# Editing a minibinder against an Oscillospiraceae transcriptional repressor

The target was a transcriptional repressor from Oscillospiraceae, possibly one domain of it.

Target sequence: MKENYQTRQGALILKTLQTLAGPVTAEALCAILQEQKVSKATVYRHLERLTAAGQVRRFTPAEGAAACYQYTGDHHDCHLHPHMVCERCGRLFHLDCSQLQSLSEHIREHHGFIVDYKNTILYGVCAACAQKEAHP

Starting binder: PSEEEIMEQLNAEQFRAQQAHFALMRRLKKSGASKKAKKAAKKAWMKTIRKMAKMMMELREEMENN

Predicted structure:
Amino acid sequence: MKENYQTRQGALILKTLQTLAGPVTAEALCAILQEQKVSKATVYRHLERLTAAGQVRRFTPAEGAAACYQYTGDHHDCHLHPHMVCERCGRLFHLDCSQLQSLSEHIREHHGFIVDYKNTILYGVCAACAQKEAHP
Amino acid sequence: PSEEEIMEQLNAEQFRAQQAHFALMRRLKKSGASKKAKKAAKKAWMKTIRKMAKMMMELREEMENN
């Protein structure tokens, strides 16, 4: 019986992303998996699949930078969860704030717009980077 | 230290290394650094993240086998 290399390679790619604490480019992921002989095409294919499934978020950490991928999990939570990206370190954060419901209602009622928070990214500077710049 | 504490330390090191890499790339971009200098910085980061990922993956396997 032949082993399913694509299933095993896909699982390895997902596990690698789950294990990393921050975002990674497709190039970096290929380098990380070089010893396991996962092809570049396989990496890109699985990144596309995982992104479409909502388990991985694709984003550009800064203007002109290569796209990065980070494991965000399968969020079936009924709450709205936009993401935040730090322009200094490129780290992706979840925004879990009870006030989002009120903001969503306000925007809908007063501006006639239904925000797609699931696919929304707020860019800024995270607390760690802000502290580092204030206290070098 | 526990395996979980070691993983947290490795994650913190990855975060710090990523901050340093992003800061370096911002400086190189603002200074108008050559394409060669930018490529060298990216290559160094690739080497770093590959080493760190290997350590974290091996540790995660050990934690899962307990």

All structures and binding outcomes here were computed, not measured in the lab.

## Round 1: Asn18 and Trp57

With asparagine in place of Gln18 and tryptophan in place of Met57, the binder was predicted to bind far more weakly than the baseline, the best design so far. Gln18 had packed against target Pro23 and hydrogen-bonded to the backbone of target Cys89; the shorter asparagine only grazed them. On the binder's second helix, Met57 had rested on the target's helical Lys15, Thr16 and Thr19, whereas the bulky tryptophan met Leu12 and Lys15. Either edit could have been responsible.

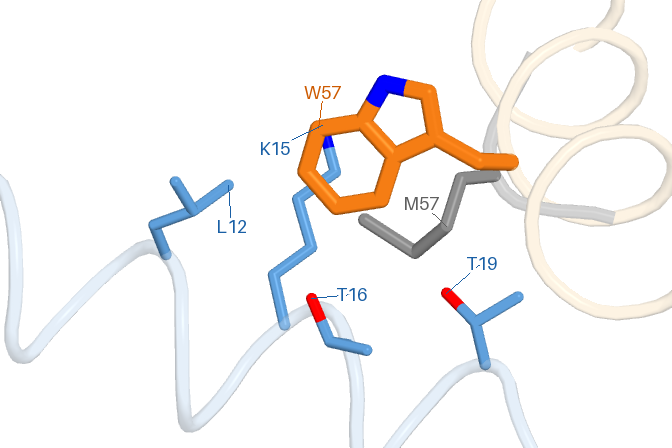
Tryptophan in place of Met57 near target Leu12, Lys15, Thr16 and Thr19, with the old side chain gray, the new one orange and target residues blue. Each close-up shows one of several predicted models, with close polar atoms joined by dashes; the text goes by what most predictions agree on, which may be fewer bonds.

## Round 2: Tyr11 and Thr60

Carrying tyrosine in place of Asn11 and threonine in place of Arg60, the binder fell far short of the baseline in predicted binding. Asn11 had touched target Ala21, while Arg60 had lain against target Lys15 and Thr19, hydrogen-bonding to the latter. The variant had no reliable pose, leaving the cause unclear.

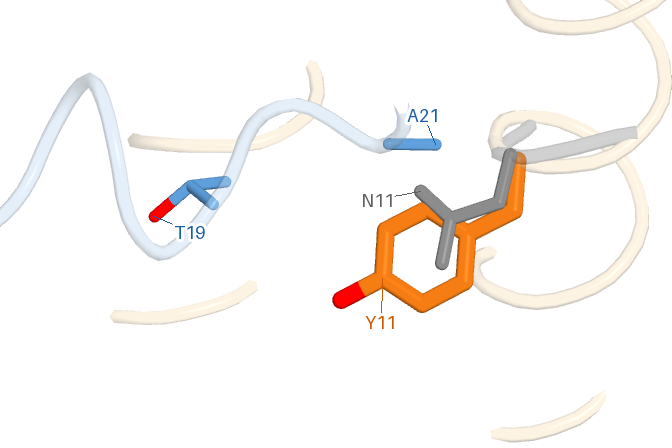
Tyrosine in place of Asn11, overlaid on the earlier pose near target Thr19 and Ala21.

## Round 3: Tyr15 and Leu22

Introducing tyrosine in place of Phe15 and leucine in place of Phe22 impaired predicted binding. The binder shifted, and position 15 traded target Arg91 for Pro23, Arg88, Cys89 and Gly90. Phe22 had covered target Pro61 and Arg88 through Gly90, but leucine found no lasting contact. Losing that broad ring may have mattered, though neither edit was tried alone.

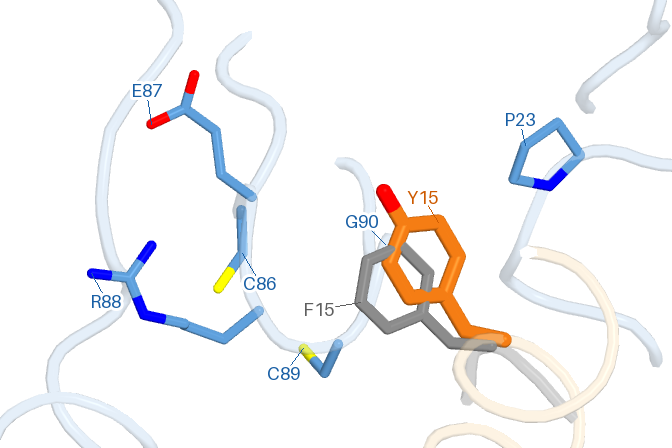
Tyrosine in place of Phe15 near target Pro23 and Arg88 through Gly90, with the old binder overlaid on the new pose.

## Round 4: Trp60

The predicted outcome of tryptophan in place of Arg60 was a large loss, with no dependable pose. Arginine's long, flexible chain had both packed against target Thr19 and hydrogen-bonded to it, a combination that a rigid ring probably could not reproduce.

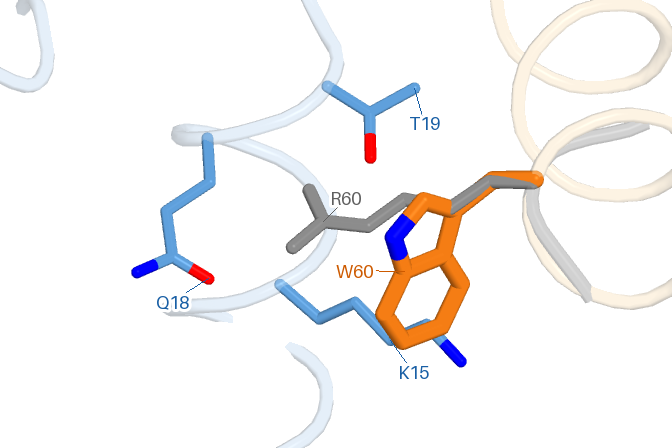
Tryptophan in place of Arg60, overlaid on the earlier pose near target Lys15 and Thr19.

## Round 5: Val14 and Val18

Put simply, valine in place of both Gln14 and Gln18 made the modelled binder stick far less tightly. The glutamines had hydrogen-bonded to the target backbone at Ala21 and Cys89, respectively. Valine's short, nonpolar side chain cannot make such bonds, which may explain why no convincing pose emerged.

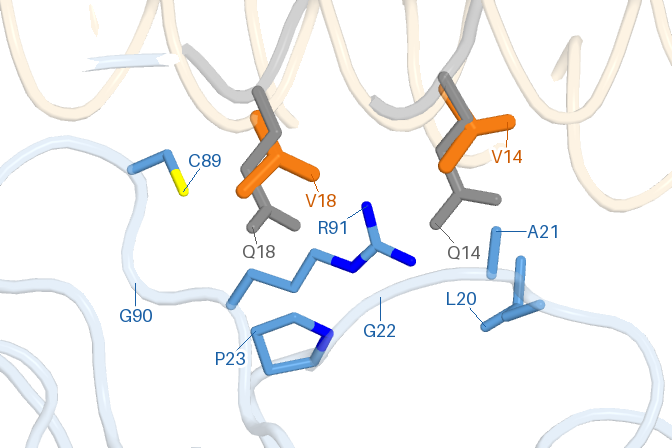
Valine in place of Gln14 and Gln18, overlaid on the earlier pose near target Ala21, Pro23 and Cys89.

## Round 6: Met12

With methionine in place of Ala12, the binder was predicted to bind more strongly than the baseline. Alanine had made no stable contact, whereas methionine reached target Cys89 and Lys132, plausibly supplying nonpolar packing where there had been none.

The pose also moved. The binder's Glu8 gained a salt bridge to target Arg91, Gln9 a hydrogen bond to target Lys132, and Phe15 a contact with target Pro23, while Asn11 and Gln14 left target Ala21. This design became the baseline.

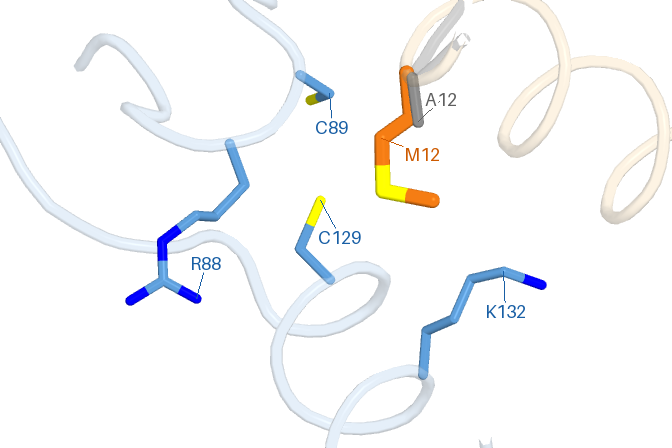
Methionine in place of Ala12 near target Cys89 and Lys132, with the old binder overlaid on the new pose.

## Round 7: Arg29

The binder carrying arginine in place of Lys29 badly underperformed the baseline in predicted binding. Both positively charged side chains merely brushed target Gly64. Farther away, the binder's Gln9 and Met12 lost hold of target Lys132, but the local contacts did not explain why.

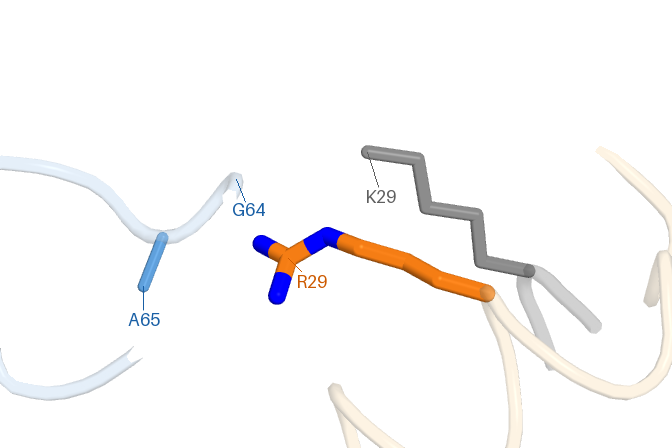
Arginine in place of Lys29 near target Gly64 and Ala65.

## Round 8: Glu16

Once introduced, glutamate in place of Arg16 severely impaired predicted binding and left the pose uncertain. Arg16 had only skimmed target Arg88. A negative charge might have seemed a good partner for that arginine, and the contacts offered no explanation for the loss.

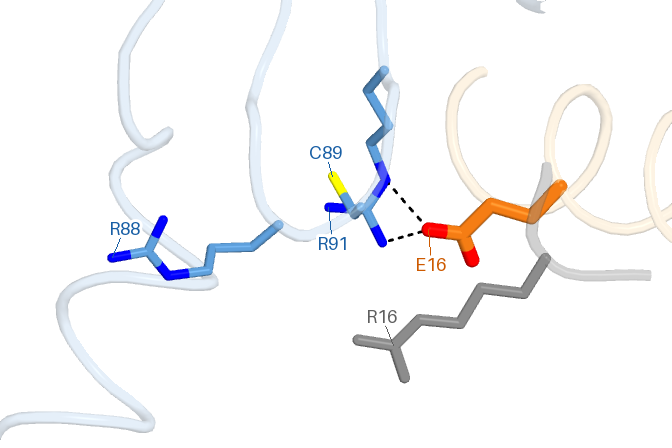
Glutamate in place of Arg16 near target Arg88, Cys89 and Arg91.

## Round 9: Met9

The computed result of methionine in place of Gln9 was a large loss of binding. Glutamine had hydrogen-bonded to target Lys132; methionine held no target residue. The binder's Glu8 salt bridge and Met12 packing vanished too, suggesting that the polar bond helped seat this end of the first helix.

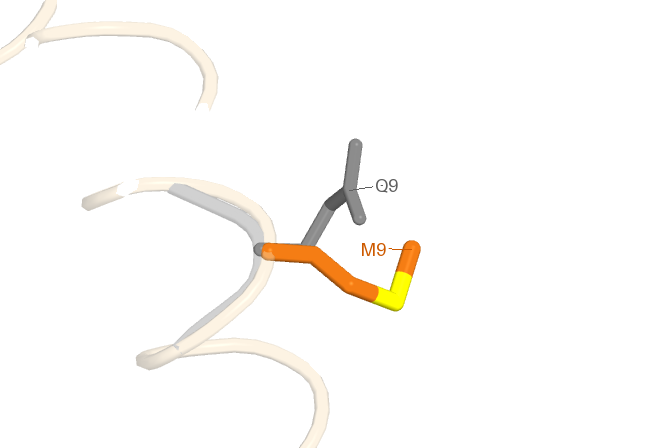
Methionine in place of Gln9, with the old binder overlaid on the new pose and no target residue close enough to draw.

## Round 10: Asp9 and Leu18

Aspartate in place of Gln9 and leucine in place of Gln18 made the binder stick much less tightly in the prediction, without a trustworthy pose. The glutamines had hydrogen-bonded to target Lys132 and the backbone of target Pro23, respectively. Aspartate may have been too short, and leucine has no polar tip, but their effects could not be separated.

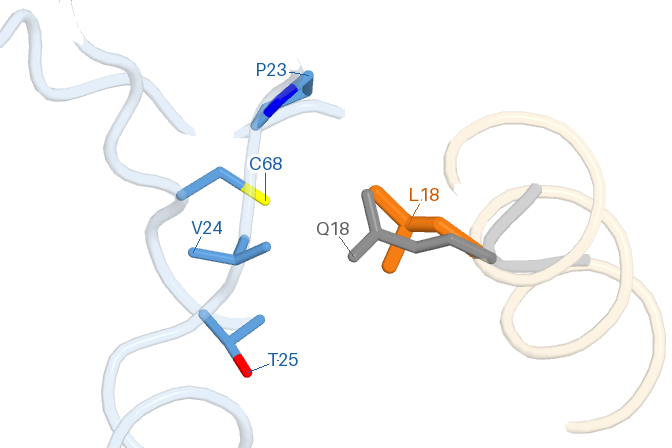
Leucine in place of Gln18, overlaid on the earlier pose near target Pro23, Val24 and Thr25.

## Round 11: Arg18

With arginine in place of Gln18, the binder was expected to bind far more weakly than the baseline, and it could not be placed reliably. Arginine can donate hydrogen bonds, but it is longer and charged. The target loop at Pro23 therefore seemed to need glutamine's particular fit as well as its polarity.

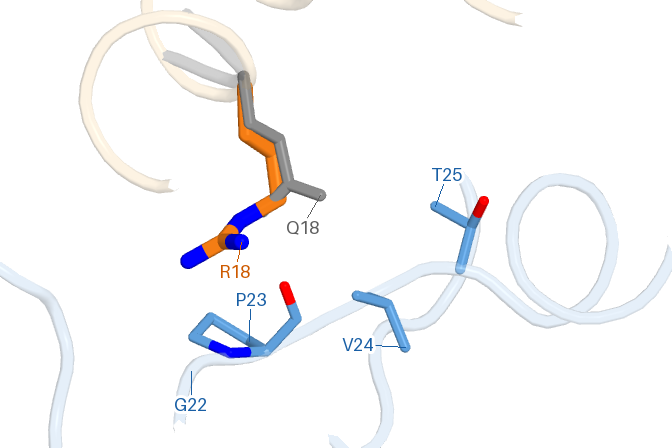
Arginine in place of Gln18, overlaid on the earlier pose near target Gly22 through Thr25.

## Round 12: Val49

Carrying valine in place of Ile49, the binder trailed the baseline by a wide margin in predicted binding. Both side chains rested on the target's helical Ala28 and Ile32. Having one less carbon may have loosened the packing, but the unchanged partners did not account for so large a drop.

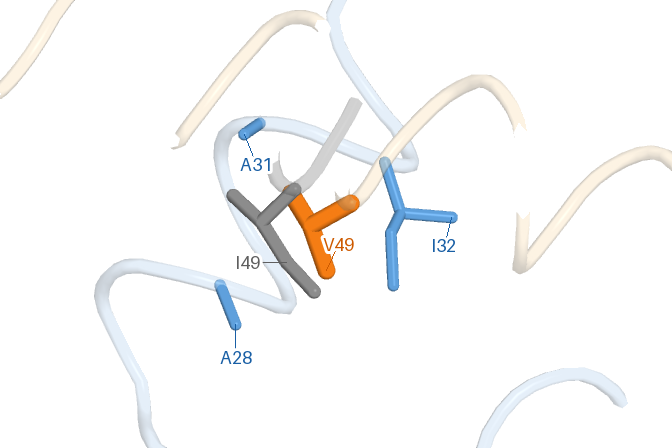
Valine in place of Ile49 near target Ala28, Ala31 and Ile32.

## Round 13: Phe14 and Leu46

Introducing phenylalanine in place of Gln14 and leucine in place of Met46 improved predicted binding. By then Gln14 only grazed the target, whereas phenylalanine settled against target Leu20 and Val24, nonpolar partners suited to its ring. Met46 had touched target Glu27, Ala28 and Ala31; leucine kept only Ala31.

In the shifted pose, the binder's Phe15 reached target Pro61, and Gln18 gained packing on target Val24 and a hydrogen bond to the backbone of target Thr25. The Glu8 salt bridge and Met12's contact with target Lys132 were lost. Neither edit could be credited alone, and both joined Met12 in the new baseline.

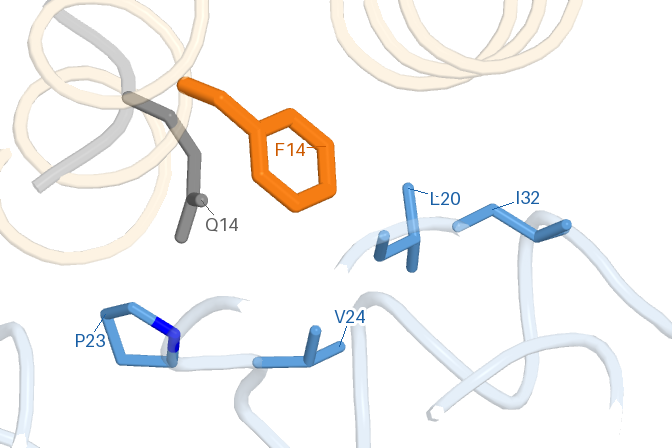
Phenylalanine in place of Gln14 near target Leu20, Pro23, Val24 and Ile32.

## Round 14: Val18

The predicted effect of valine in place of Gln18 was a large loss. Glutamine had hydrogen-bonded to the target backbone at Pro23 and Thr25 and to the Thr25 side chain, while packing against Val24, Thr25 and Ala28. Valine scarcely reached Pro23, and the binder moved. This single edit supported the inference that position 18 needed both reach and a polar amide.

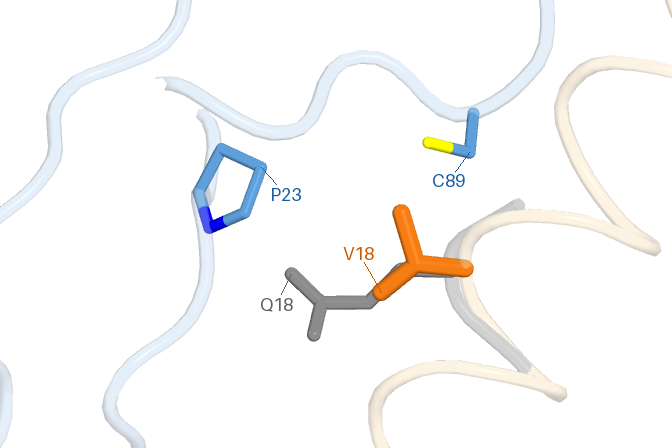
Valine in place of Gln18 near target Pro23 and Cys89, with the old binder overlaid on the new pose.

## Round 15: Glu35 and Leu57

Glutamate in place of Lys35 and leucine in place of Met57 left the modelled binder sticking far less tightly. The binder's position 35 had no persistent target contact with either charge. Leucine kept methionine's contacts with target Thr16 and Thr19 but missed Leu20. The pose shifted, and the binder's Gln18 lost its bond to the backbone of target Thr25.

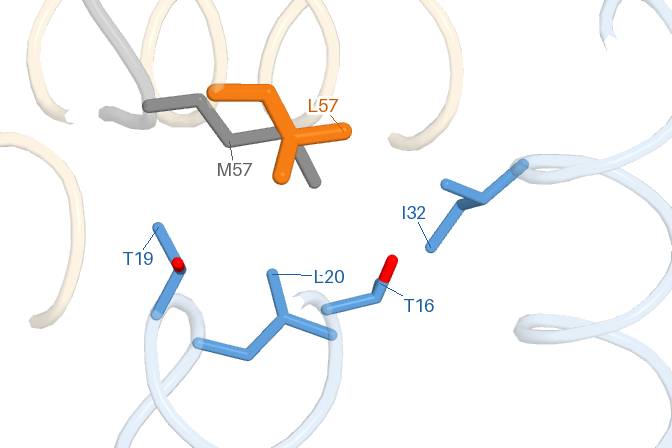
Leucine in place of Met57 near target Thr16, Thr19, Leu20 and Ile32.

## Round 16: Leu57

With only leucine in place of Met57, the binder was predicted to bind more weakly than the baseline. Target Leu20 again went untouched by position 57, and the binder's Phe15 slid off target Pro61, Arg88 and Cys89. Methionine's slender, flexible chain probably fitted better than branched leucine or the tryptophan of round 1. The steeper drop in round 15 suggested an added cost from the binder's Glu35, which had no direct contact to explain it.

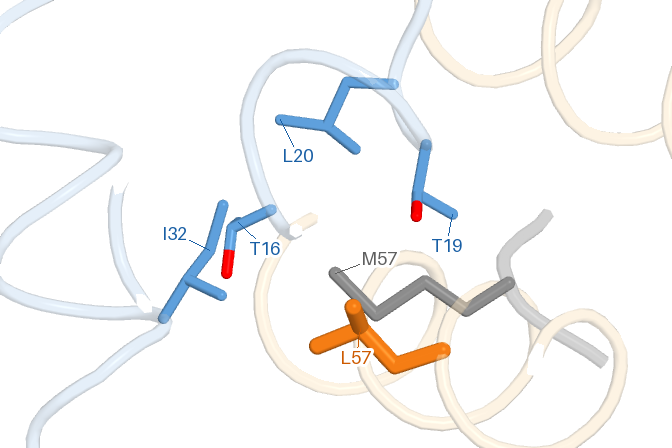
Leucine in place of Met57 as a single edit, near target Thr16, Thr19 and Leu20.

## Round 17: Trp8

The binder carrying tryptophan in place of Glu8 fell well behind the baseline in predicted binding. Glutamate had hardly touched target Ala128 and Lys132, while tryptophan packed against both, plus Arg91 and Cys129. However, the binder shifted, Phe15 left target Pro61, and Gln18 lost a hydrogen bond to target Thr25. New contacts at the edge apparently came at the expense of central ones.

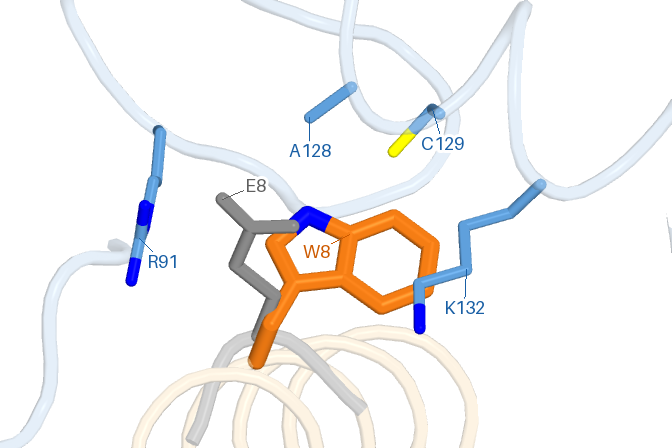
Tryptophan in place of Glu8 near target Arg91, Ala128, Cys129 and Lys132.

## Round 18: Lys26 and Arg29

Introducing lysine in place of Arg26 and arginine in place of Lys29 had little effect on predicted binding, so the baseline stayed. Arg26's hydrogen bond to the backbone of target Gly64 gave way to a glancing contact, and position 29 held nothing before or after. Arg29 had fared much worse in round 7, so its effect appeared to depend on the surrounding sequence or pose.

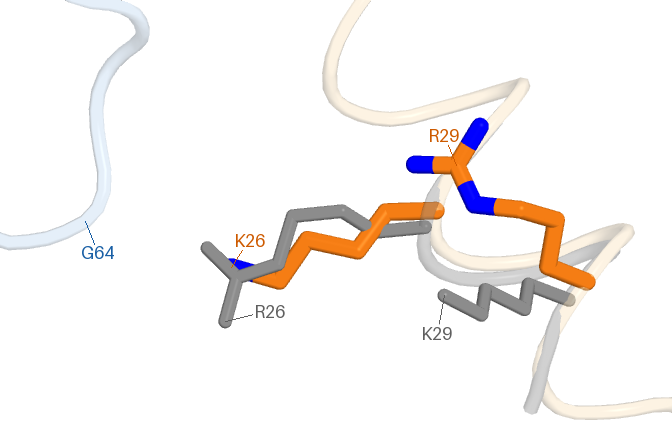
Lysine in place of Arg26 and arginine in place of Lys29, near target Gly64.

## The final design and what the target wants

The best design came from round 13. It carried Met12, Phe14 and Leu46, and was predicted to bind far better than the starting binder, with a confidently modelled interface.

Final binder: PSEEEIMEQLNMEFFRAQQAHFALMRRLKKSGASKKAKKAAKKAWLKTIRKMAKMMMELREEMENN

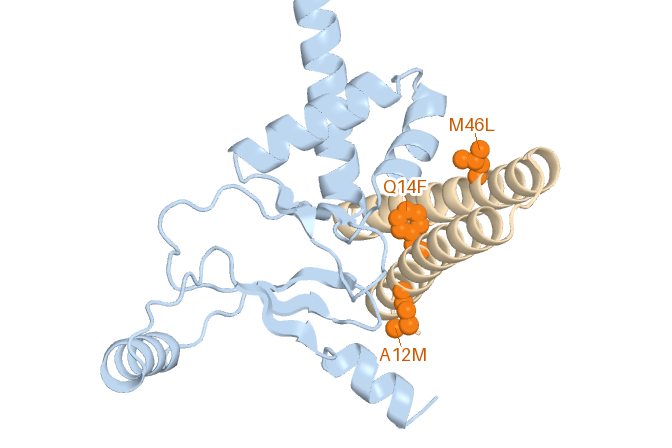
The final complex, with the target pale blue, the binder pale orange and side chains that differ from the start as orange spheres.

On the binder's first helix, the predictions favored glutamine at 18, bonded to the target's Pro23 to Thr25 loop, and at 9, bonded to target Lys132. Around these they favored nonpolar packing: Met12 on target Cys89, and Phe14, introduced together with Leu46, on target Leu20 and Val24. The binder's Phe15 spanned a patch including target Pro23, Pro61 and Cys89, and Phe22 covered target Ala65 and Ala66, though these rings were only edited as a pair.

On the second helix, the predictions favored isoleucine over valine at 49, flexible methionine at 57 against target Thr16, Thr19 and Leu20, and arginine at 60 bonded to target Thr19. The binder's Trp45, Leu46, Arg50 and Ala53 lined the target helix from Glu27 to Glu35.

The predictions argued against replacing Gln18, placing tryptophan at binder positions 8 or 60, and reversing the charge at 16 or, less certainly, 35. They favored added packing that preserved Gln18's hold on the target loop.